Student: The target is the copper resistance protein NlpE from Emcibacter, possibly just one domain of it.

Target sequence: MAIGKTSGALTAVLALVLLAGCTTSGSDAAKKDSAPAIQSFTFESGISTLPPREMQPGQCGLFLWSKVPQRELVFYSNSADMTGDMMIDGAARSLTRTSAEGEGFYGQFTRQVFDGEGYSVQLLLEPELRDGMANSVVIPRGSLRLTKPDGWEHVMAVGGLISCQK

Starting minibinder: QGSSSFLVQLLQIITEILRGMPAEGDDEEEEEIEEEIIRLAAGIFQANDDKKLRDKYRDRLRSLLRRFRRRRRRRAAR

Computed backbone of the complex, before any changes:
Amino acid sequence: MAIGKTSGALTAVLALVLLAGCTTSGSDAAKKDSAPAIQSFTFESGISTLPPREMQPGQCGLFLWSKVPQRELVFYSNSADMTGDMMIDGAARSLTRTSAEGEGFYGQFTRQVFDGEGYSVQLLLEPELRDGMANSVVIPRGSLRLTKPDGWEHVMAVGGLISCQK
Amino acid sequence: QGSSSFLVQLLQIITEILRGMPAEGDDEEEEEIEEEIIRLAAGIFQANDDKKLRDKYRDRLRSLLRRFRRRRRRRAAR
Repeated sequence: MAIGKTSGALTAVLALVLLAGCTTSGSDAAKKDSAPAIQSFTFESGISTLPPREMQPGQCGLFLWSKVPQRELVFYSNSADMTGDMMIDGAARSLTRTSAEGEGFYGQFTRQVFDGEGYSVQLLLEPELRDGMANSVVIPRGSLRLTKPDGWEHVMAVGGLISCQK
Repeated sequence: QGSSSFLVQLLQIITEILRGMPAEGDDEEEEEIEEEIIRLAAGIFQANDDKKLRDKYRDRLRSLLRRFRRRRRRRAAR
């Protein structure tokens, strides 16, 4: 689709609908809000579903999904900065990487620690290199260990992907 | 921006497919399917601006999901 440009009908109609209050009662907003991918699940640890994150072209990121009792996106780290994102105890947490050890892949490491707000998250990842996969590393197995400010530790089995957006 | 980026839509599709898998992660065949889904997702990340290749990987993900749903129904029927 080469329309980077206003068809006046498409762009103008959408803008008018958004501005005219039809968006407040609008089916478009309701459909966005009811999208299944936005549903949240909360584990006993207080970890809950992380909404999908964006990357800039040329950046690389680590994405981890839980395995049990339910598969949810639970962790994201962009290699362009030193942060790890999670939903913990009802809030989005942006943790800072404080340790990176083991093998490195696109700015992510097989043993990493992220700290912040009294939380500590340790990742132990078992990546697998595959022929024909450029700019990506599959992580069939790993663990995420969360230590909360009260001192309790929670361990979760995870799997995921390190991948770069072109 | 009112539309989701391609990456956001991809991550949503991956998560929806994974949510449809059984909660018990000790079945070797289910681990194999999970890895295949993640490998296909990585392929879509690598498709760049090649719309044909992105469409092919997306179609393959949808086909894999249909096969998984049929297998889950057969297991549930036992």

All the structures and binding effects we discuss are inferred by computation rather than measured. What does S5A/E34K do to the binder?

Tutor: Predicted binding is weaker, and the mutant cannot be placed reliably on the target. Binder Ser5 has no stable contact to lose, whereas Glu34 forms a salt bridge with the target's Arg71. Lysine would put two positive charges together, making E34K the likelier cause, though the replacements are not separated.

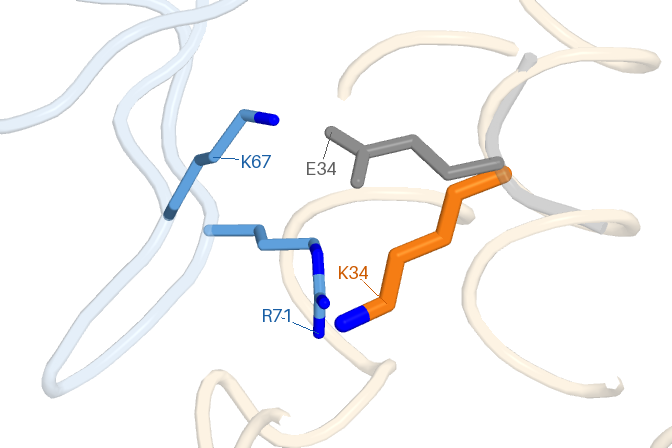
E34K overlaid on the earlier pose near Lys67 and Arg71, with the old side chain gray, the new one orange and target residues blue. Each close-up shows one of several predicted models, with close polar atoms joined by dashes; only those that persist from model to model count as bonds in the text.

Student: What about T15K?

Tutor: It is predicted to be deleterious. Thr15, on the binder's first helix, hydrogen-bonds to target Trp65, and with lysine no dependable pose emerges. A long, charged side chain probably fits poorly where a small hydroxyl-bearing one sits.

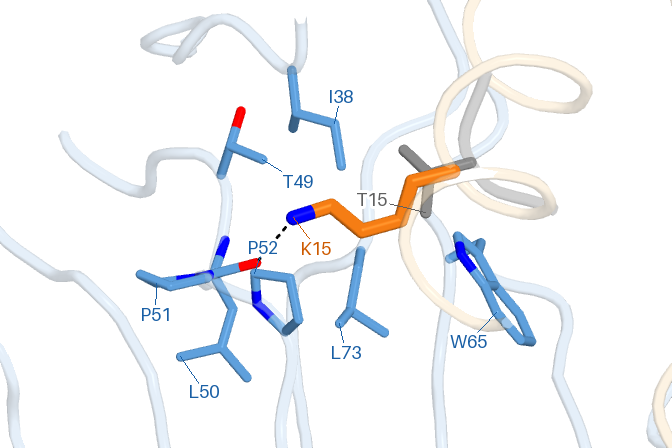
T15K with target Ile38, Pro52, Trp65 and Leu73.

Student: And L18M/F45I?

Tutor: The modelled interface improves, and this becomes the current lead. Met18 rests against target Trp65 and Arg71, just as leucine does. On the second helix, Ile45 keeps phenylalanine's contacts with target Met55, Phe63 and Ser163, trading Leu161 for Gln165. That patch apparently needs no aromatic ring, but neither replacement can take the credit alone.

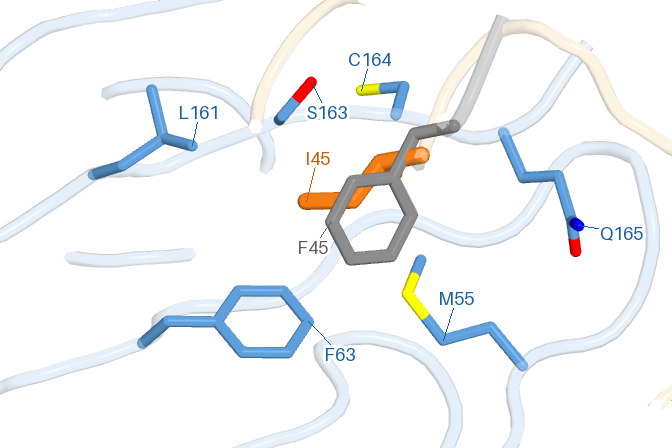
F45I near target Met55, Phe63, Leu161 and Gln165, with the old binder overlaid on the new pose.

Student: How does I45T/N48R/R69M compare?

Tutor: It ranks far lower, with no credible binding arrangement. Threonine is smaller and more polar than Ile45, so it may cover target Met55 and Phe63 poorly. Binder Asn48 hydrogen-bonds to the backbone of target Lys166, where arginine could be repelled. Binder Arg69 makes no lasting contact, so suspicion falls on the other two positions.

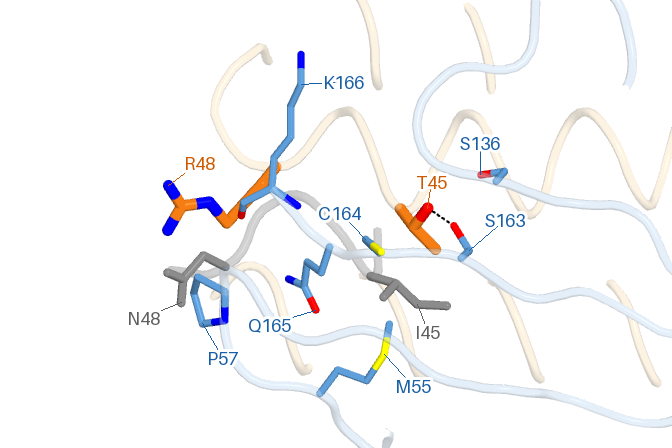
I45T/N48R with target Met55, Ser163, Gln165 and Lys166.

Student: What happens with Q46D?

Tutor: Predicted binding is stronger, so Asp46 joins the current lead. Gln46 hydrogen-bonds to target Ser136, Ser163 and the backbone of Ala134. In a shifted pose, aspartate lies against Met133 and bonds to the backbone of Ala134, Asn135 and Ser136. A short carboxylate is good at gathering backbone NH groups, which plausibly explains the gain. Binder Leu11 and Ile14 also regain contact with target Trp65.

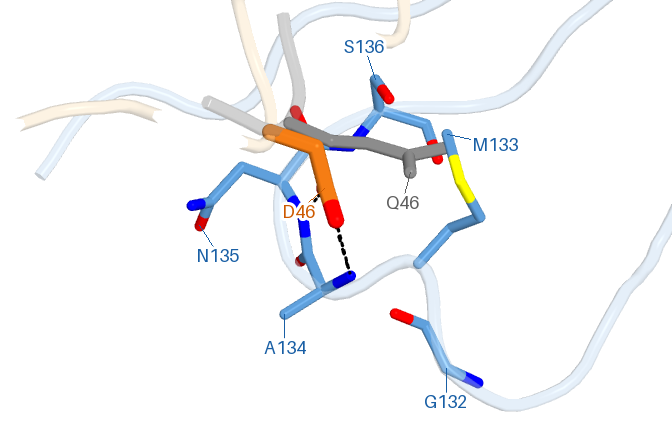
Q46D beside target Met133, Ala134, Asn135 and Ser136, with the old binder overlaid on the new pose.

Student: What of S3R/V8K/T15N?

Tutor: The modelled interface deteriorates sharply, leaving no trustworthy pose. Binder Ser3 has no steady partner, but Val8 sits against target Pro52 and Glu54, while Thr15 touches target Ile38 and bonds to Trp65. Both contacting residues become more polar, and either change could be responsible.

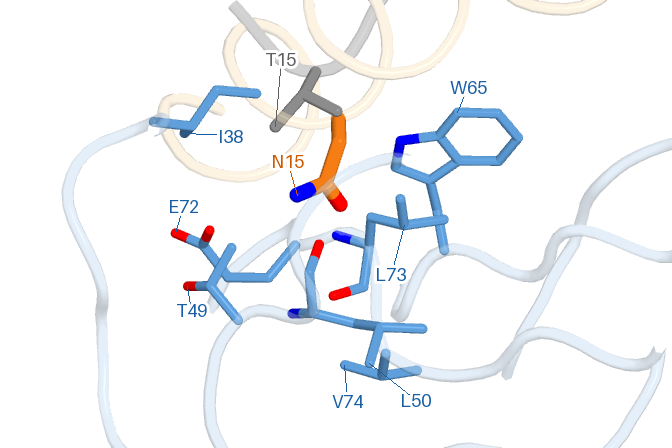
T15N overlaid on the earlier pose near target Ile38, Trp65 and Leu73.

Student: And T15N alone?

Tutor: That is predicted to be very harmful, again without a reliable pose, so it could account for the triple mutant's result by itself. Asparagine can hydrogen-bond, but it lacks threonine's methyl group and branched shape, which may matter between target Ile38 and Trp65.

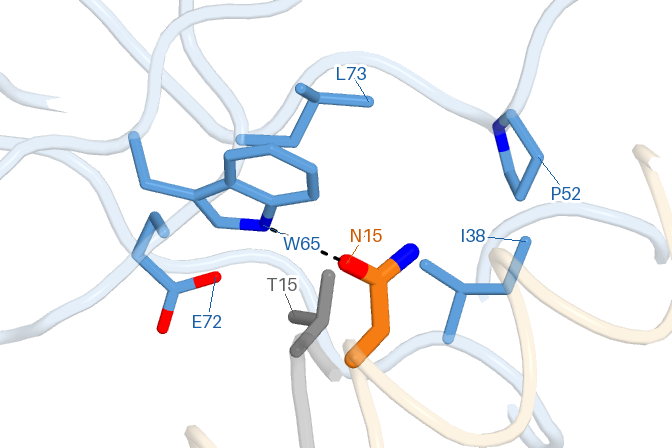
T15N with target Ile38, Pro52, Trp65 and Leu73.

Student: How about S3R alone?

Tutor: It is predicted to be neutral. Where serine has no regular contact, arginine only grazes target Gln165. The pose moves and picks up contacts elsewhere, but with no clear advantage, so the current lead keeps Ser3.

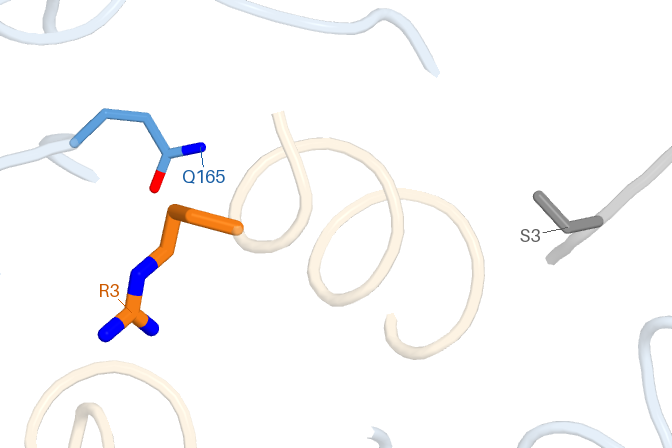
S3R near target Gln165, with the old binder overlaid on the new pose.

Student: What does L7V/E35D do?

Tutor: Predicted binding is much weaker. Binder Leu7 reaches target Phe63 and Gln165, while the shorter valine holds on to neither. Binder Glu35 lies against target Pro140 and pairs with Arg141, whereas aspartate loses that salt bridge and merely brushes Lys67 and Pro140. Either shortening could explain the drop.

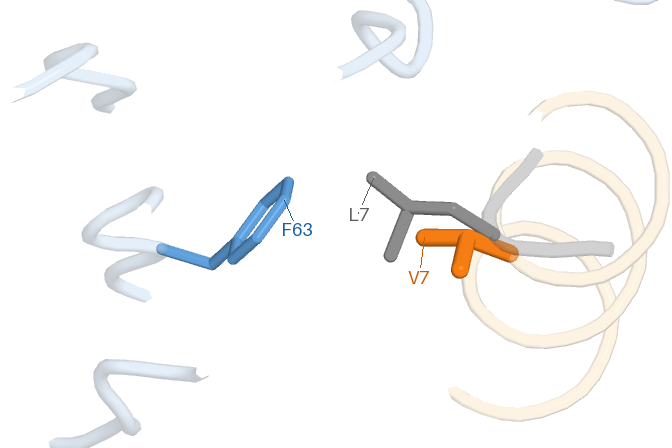
L7V near target Phe63, with the old binder overlaid on the new pose.

Student: And E35D/I38L/L65H?

Tutor: This mutant ranks higher and becomes the current lead. Binder Ile38 lies over target Gly159 and Gly160; leucine keeps Gly160 and reaches Trp65 and Val138, plausibly filling that hydrophobic surface better. Asp35 hardly touches target Pro140, and binder position 65 stays off the interface with either residue. I38L is the likeliest contributor, though it is not isolated. Since Asp35 is tolerated here, L7V looks more suspect in the previous mutant.

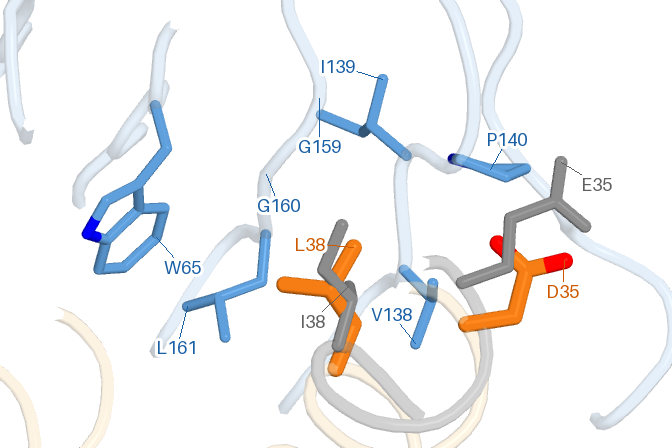
I38L/E35D with target Trp65, Val138, Pro140 and Gly160.

Student: How does E34K/A42E fare?

Tutor: It is predicted to be strongly deleterious, and no convincing pose remains. Binder Glu34 now pairs with both Lys67 and Arg71 of the target, so lysine would turn two attractions into repulsions. Binder Ala42 sits close enough for its backbone to bond to target Ser136, and glutamate may crowd that spot or be repelled by target Glu128 and Asp131. Their shares of the damage are unknown.

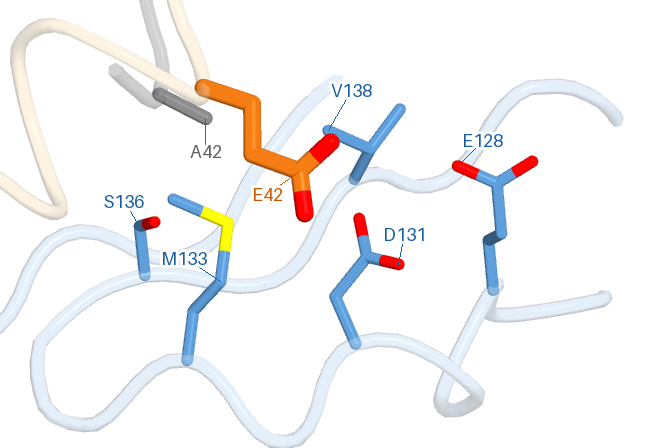
A42E overlaid on the earlier pose near target Glu128, Asp131, Met133 and Ser136.

Student: What about D46L/N48D?

Tutor: The mutant ranks much lower. Leucine still touches target Asn135, but its side chain cannot make Asp46's hydrogen bonds to Asn135 and Ser136. Binder Ala42 and Ile45 lose their hold on Ser136 too. Position 48 only skims target Lys166 as either asparagine or aspartate, so the lost network at 46 is the more plausible cause.

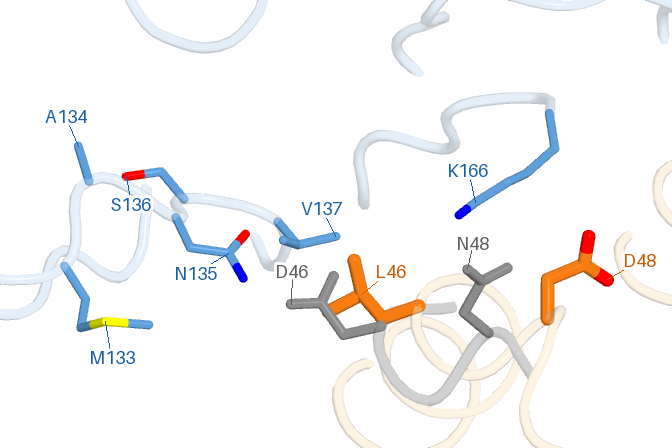
D46L/N48D with target Met133, Asn135, Ser136 and Lys166.

Student: And M21I?

Tutor: It is predicted to be harmless, with no real gain. In the loop after the binder's first helix, both side chains lean on target Arg71, suggesting that either nonpolar shape serves. Met21 stays.

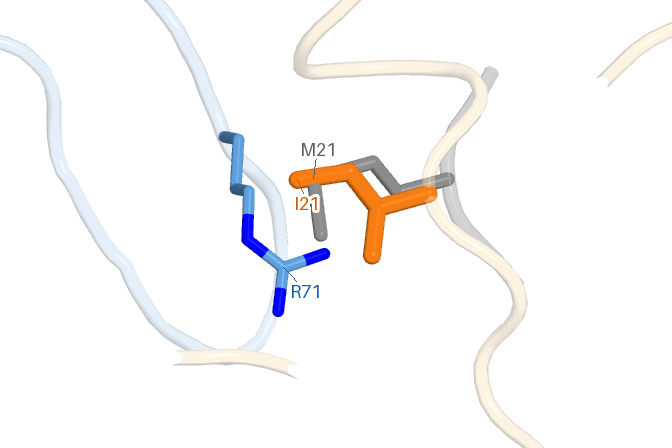
M21I beside target Arg71.

Student: What does T15N do in the current lead?

Tutor: Predicted binding is weaker. This time there is a pose, and asparagine keeps the hydrogen bond to target Trp65. Some polar contacts appear elsewhere, but binder Gln12 leaves target Pro52, and Ile45 leaves Asn135 and Ser136. The local contacts don't explain the loss, though threonine's shape may help seat the helix.

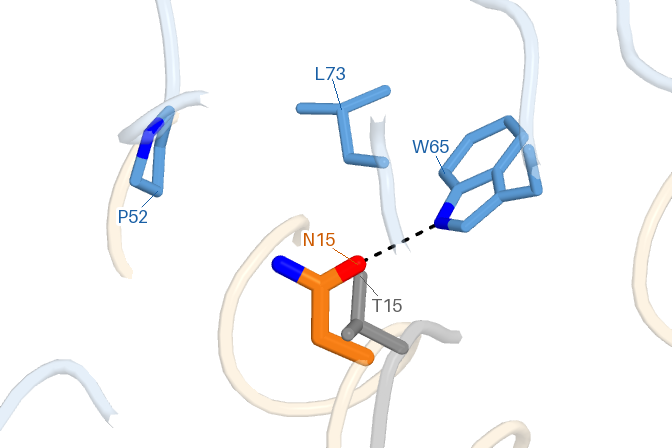
T15N with target Pro52, Trp65 and Leu73.

Student: How does R19W/D46S turn out?

Tutor: The modelled interface deteriorates markedly. Binder Arg19 forms a salt bridge with target Glu72 and bonds to the backbone of Gln39. Tryptophan touches both and bonds to Glu72 and the Arg71 backbone, but cannot pair charges. Ser46 bonds to target Ala134 and Ser136, yet lacks aspartate's contacts with Met133 and Asn135. The pose also shifts. Giving up either charged side chain could be costly.

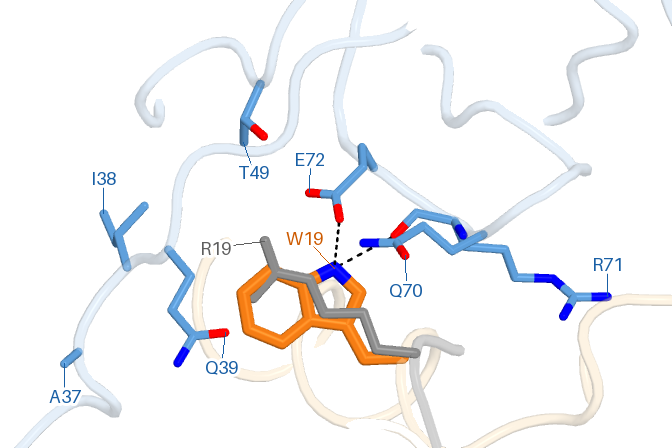
R19W with target Gln39, Arg71 and Glu72.

Student: What about S5G/R78Q?

Tutor: It is predicted to be beneficial, and both replacements enter the current lead. Ser5 has no persistent contact, but Gly5 hydrogen-bonds through its backbone to target Glu54. Binder Val8 also gains a backbone bond to Glu54 and contact with Arg53. Glycine may let the start of the helix settle closer. Position 78 stays away from the target before and after, although a contribution from it cannot be excluded.

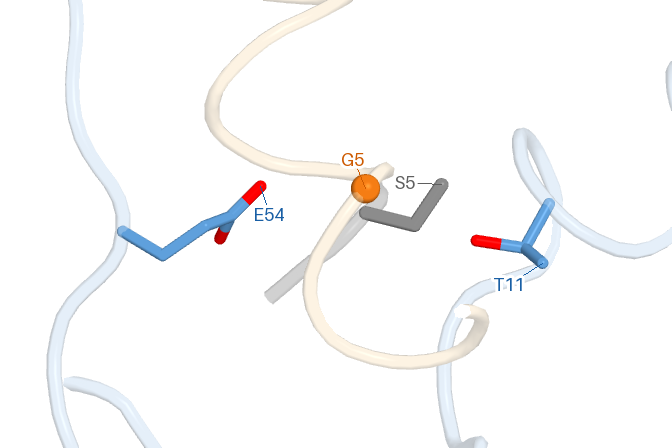
S5G with target Thr11 and Glu54, the old binder overlaid on the new pose.

Student: And V8K/I14T?

Tutor: That pair ranks lower. Lys8 gains a salt bridge with target Glu54 and still touches Pro52, but loses valine's contact with Arg53. The pose shifts, and the backbone bonds from binder positions 5 and 8 to Glu54 disappear. Thr14 still meets target Trp65, with less nonpolar surface than isoleucine offers. Whichever replacement matters more, the new charge pair evidently does not compensate.

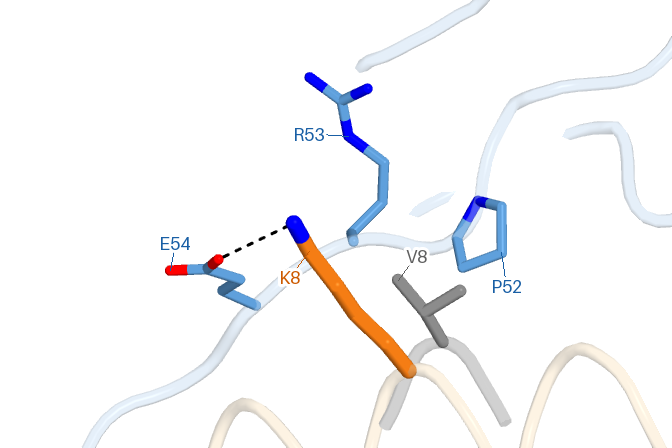
V8K near target Pro52, Arg53 and Glu54, with the old binder overlaid on the new pose.

Student: What does L7V/N48S give?

Tutor: It is predicted to be harmful. Leu7 nestles against target Glu54, Met55 and Phe63, whereas valine makes only glancing contact with Arg53, Phe63 and Gln165. Ser48 gains a bond to the backbone of target Lys166, but the pose shifts and binder Ala42 loses its bond to Ser136. Both mutants containing Val7 fall behind, suggesting that leucine's reach matters.

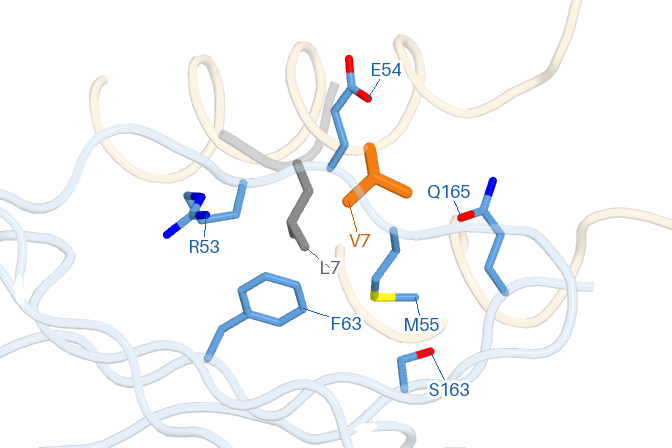
L7V with target Glu54, Met55, Phe63 and Gln165.

Student: Which design comes out best overall?

Tutor: The one carrying S5G/L18M/E35D/I38L/F45I/Q46D/L65H/R78Q. It ranks far higher than the start, and its interface is predicted with confidence.

Final minibinder: QGSSGFLVQLLQIITEIMRGMPAEGDDEEEEEIEDEILRLAAGIIDANDDKKLRDKYRDRLRSLHRRFRRRRRRRAAQ

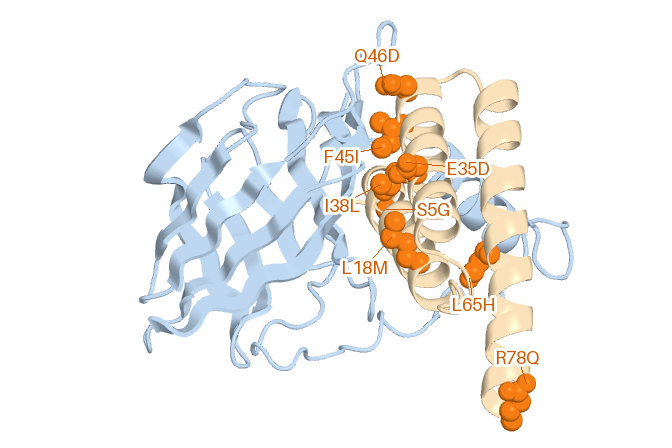
The whole final complex, with the target pale blue, the binder pale orange and side chains that differ from the start as orange spheres.

Student: So what does this target want from a binder?

Tutor: The predictions favor a nonpolar face over the target's Pro52, Met55, Phe63, Trp65 and Val138, supplied by binder Leu7, Val8, Leu11, Ile14, Met18 and Leu38. Thr15 adds a compact hydrogen-bonding partner for Trp65, and Gly5 accompanies a close backbone approach to target Glu54.

At the target's Met133 to Ser136 stretch, they favor a short hydrogen-bond acceptor, Asp46, the only gain traced to a single replacement. Beside it sit a small Ala42 and a hydrophobic Ile45, which in the final model rests on target Asn135, Ser136 and Ser163.

Around the edge, they favor complementary charges: binder Glu34 facing target Lys67 and Arg71, Arg19 facing Glu72, and Arg39 facing Glu128. Binder Glu31 and, in the final model, Asp35 pair with target Arg141. Binder positions 3 and 21 appear to allow some freedom.

The clearest thing to avoid is lysine or asparagine at binder position 15. On the less direct evidence of combined replacements, the predictions also discourage shortening Leu7, reversing the charge at 34, removing the charge at 19 or 46, enlarging Ala42, and putting polar side chains at 8, 14 or 45.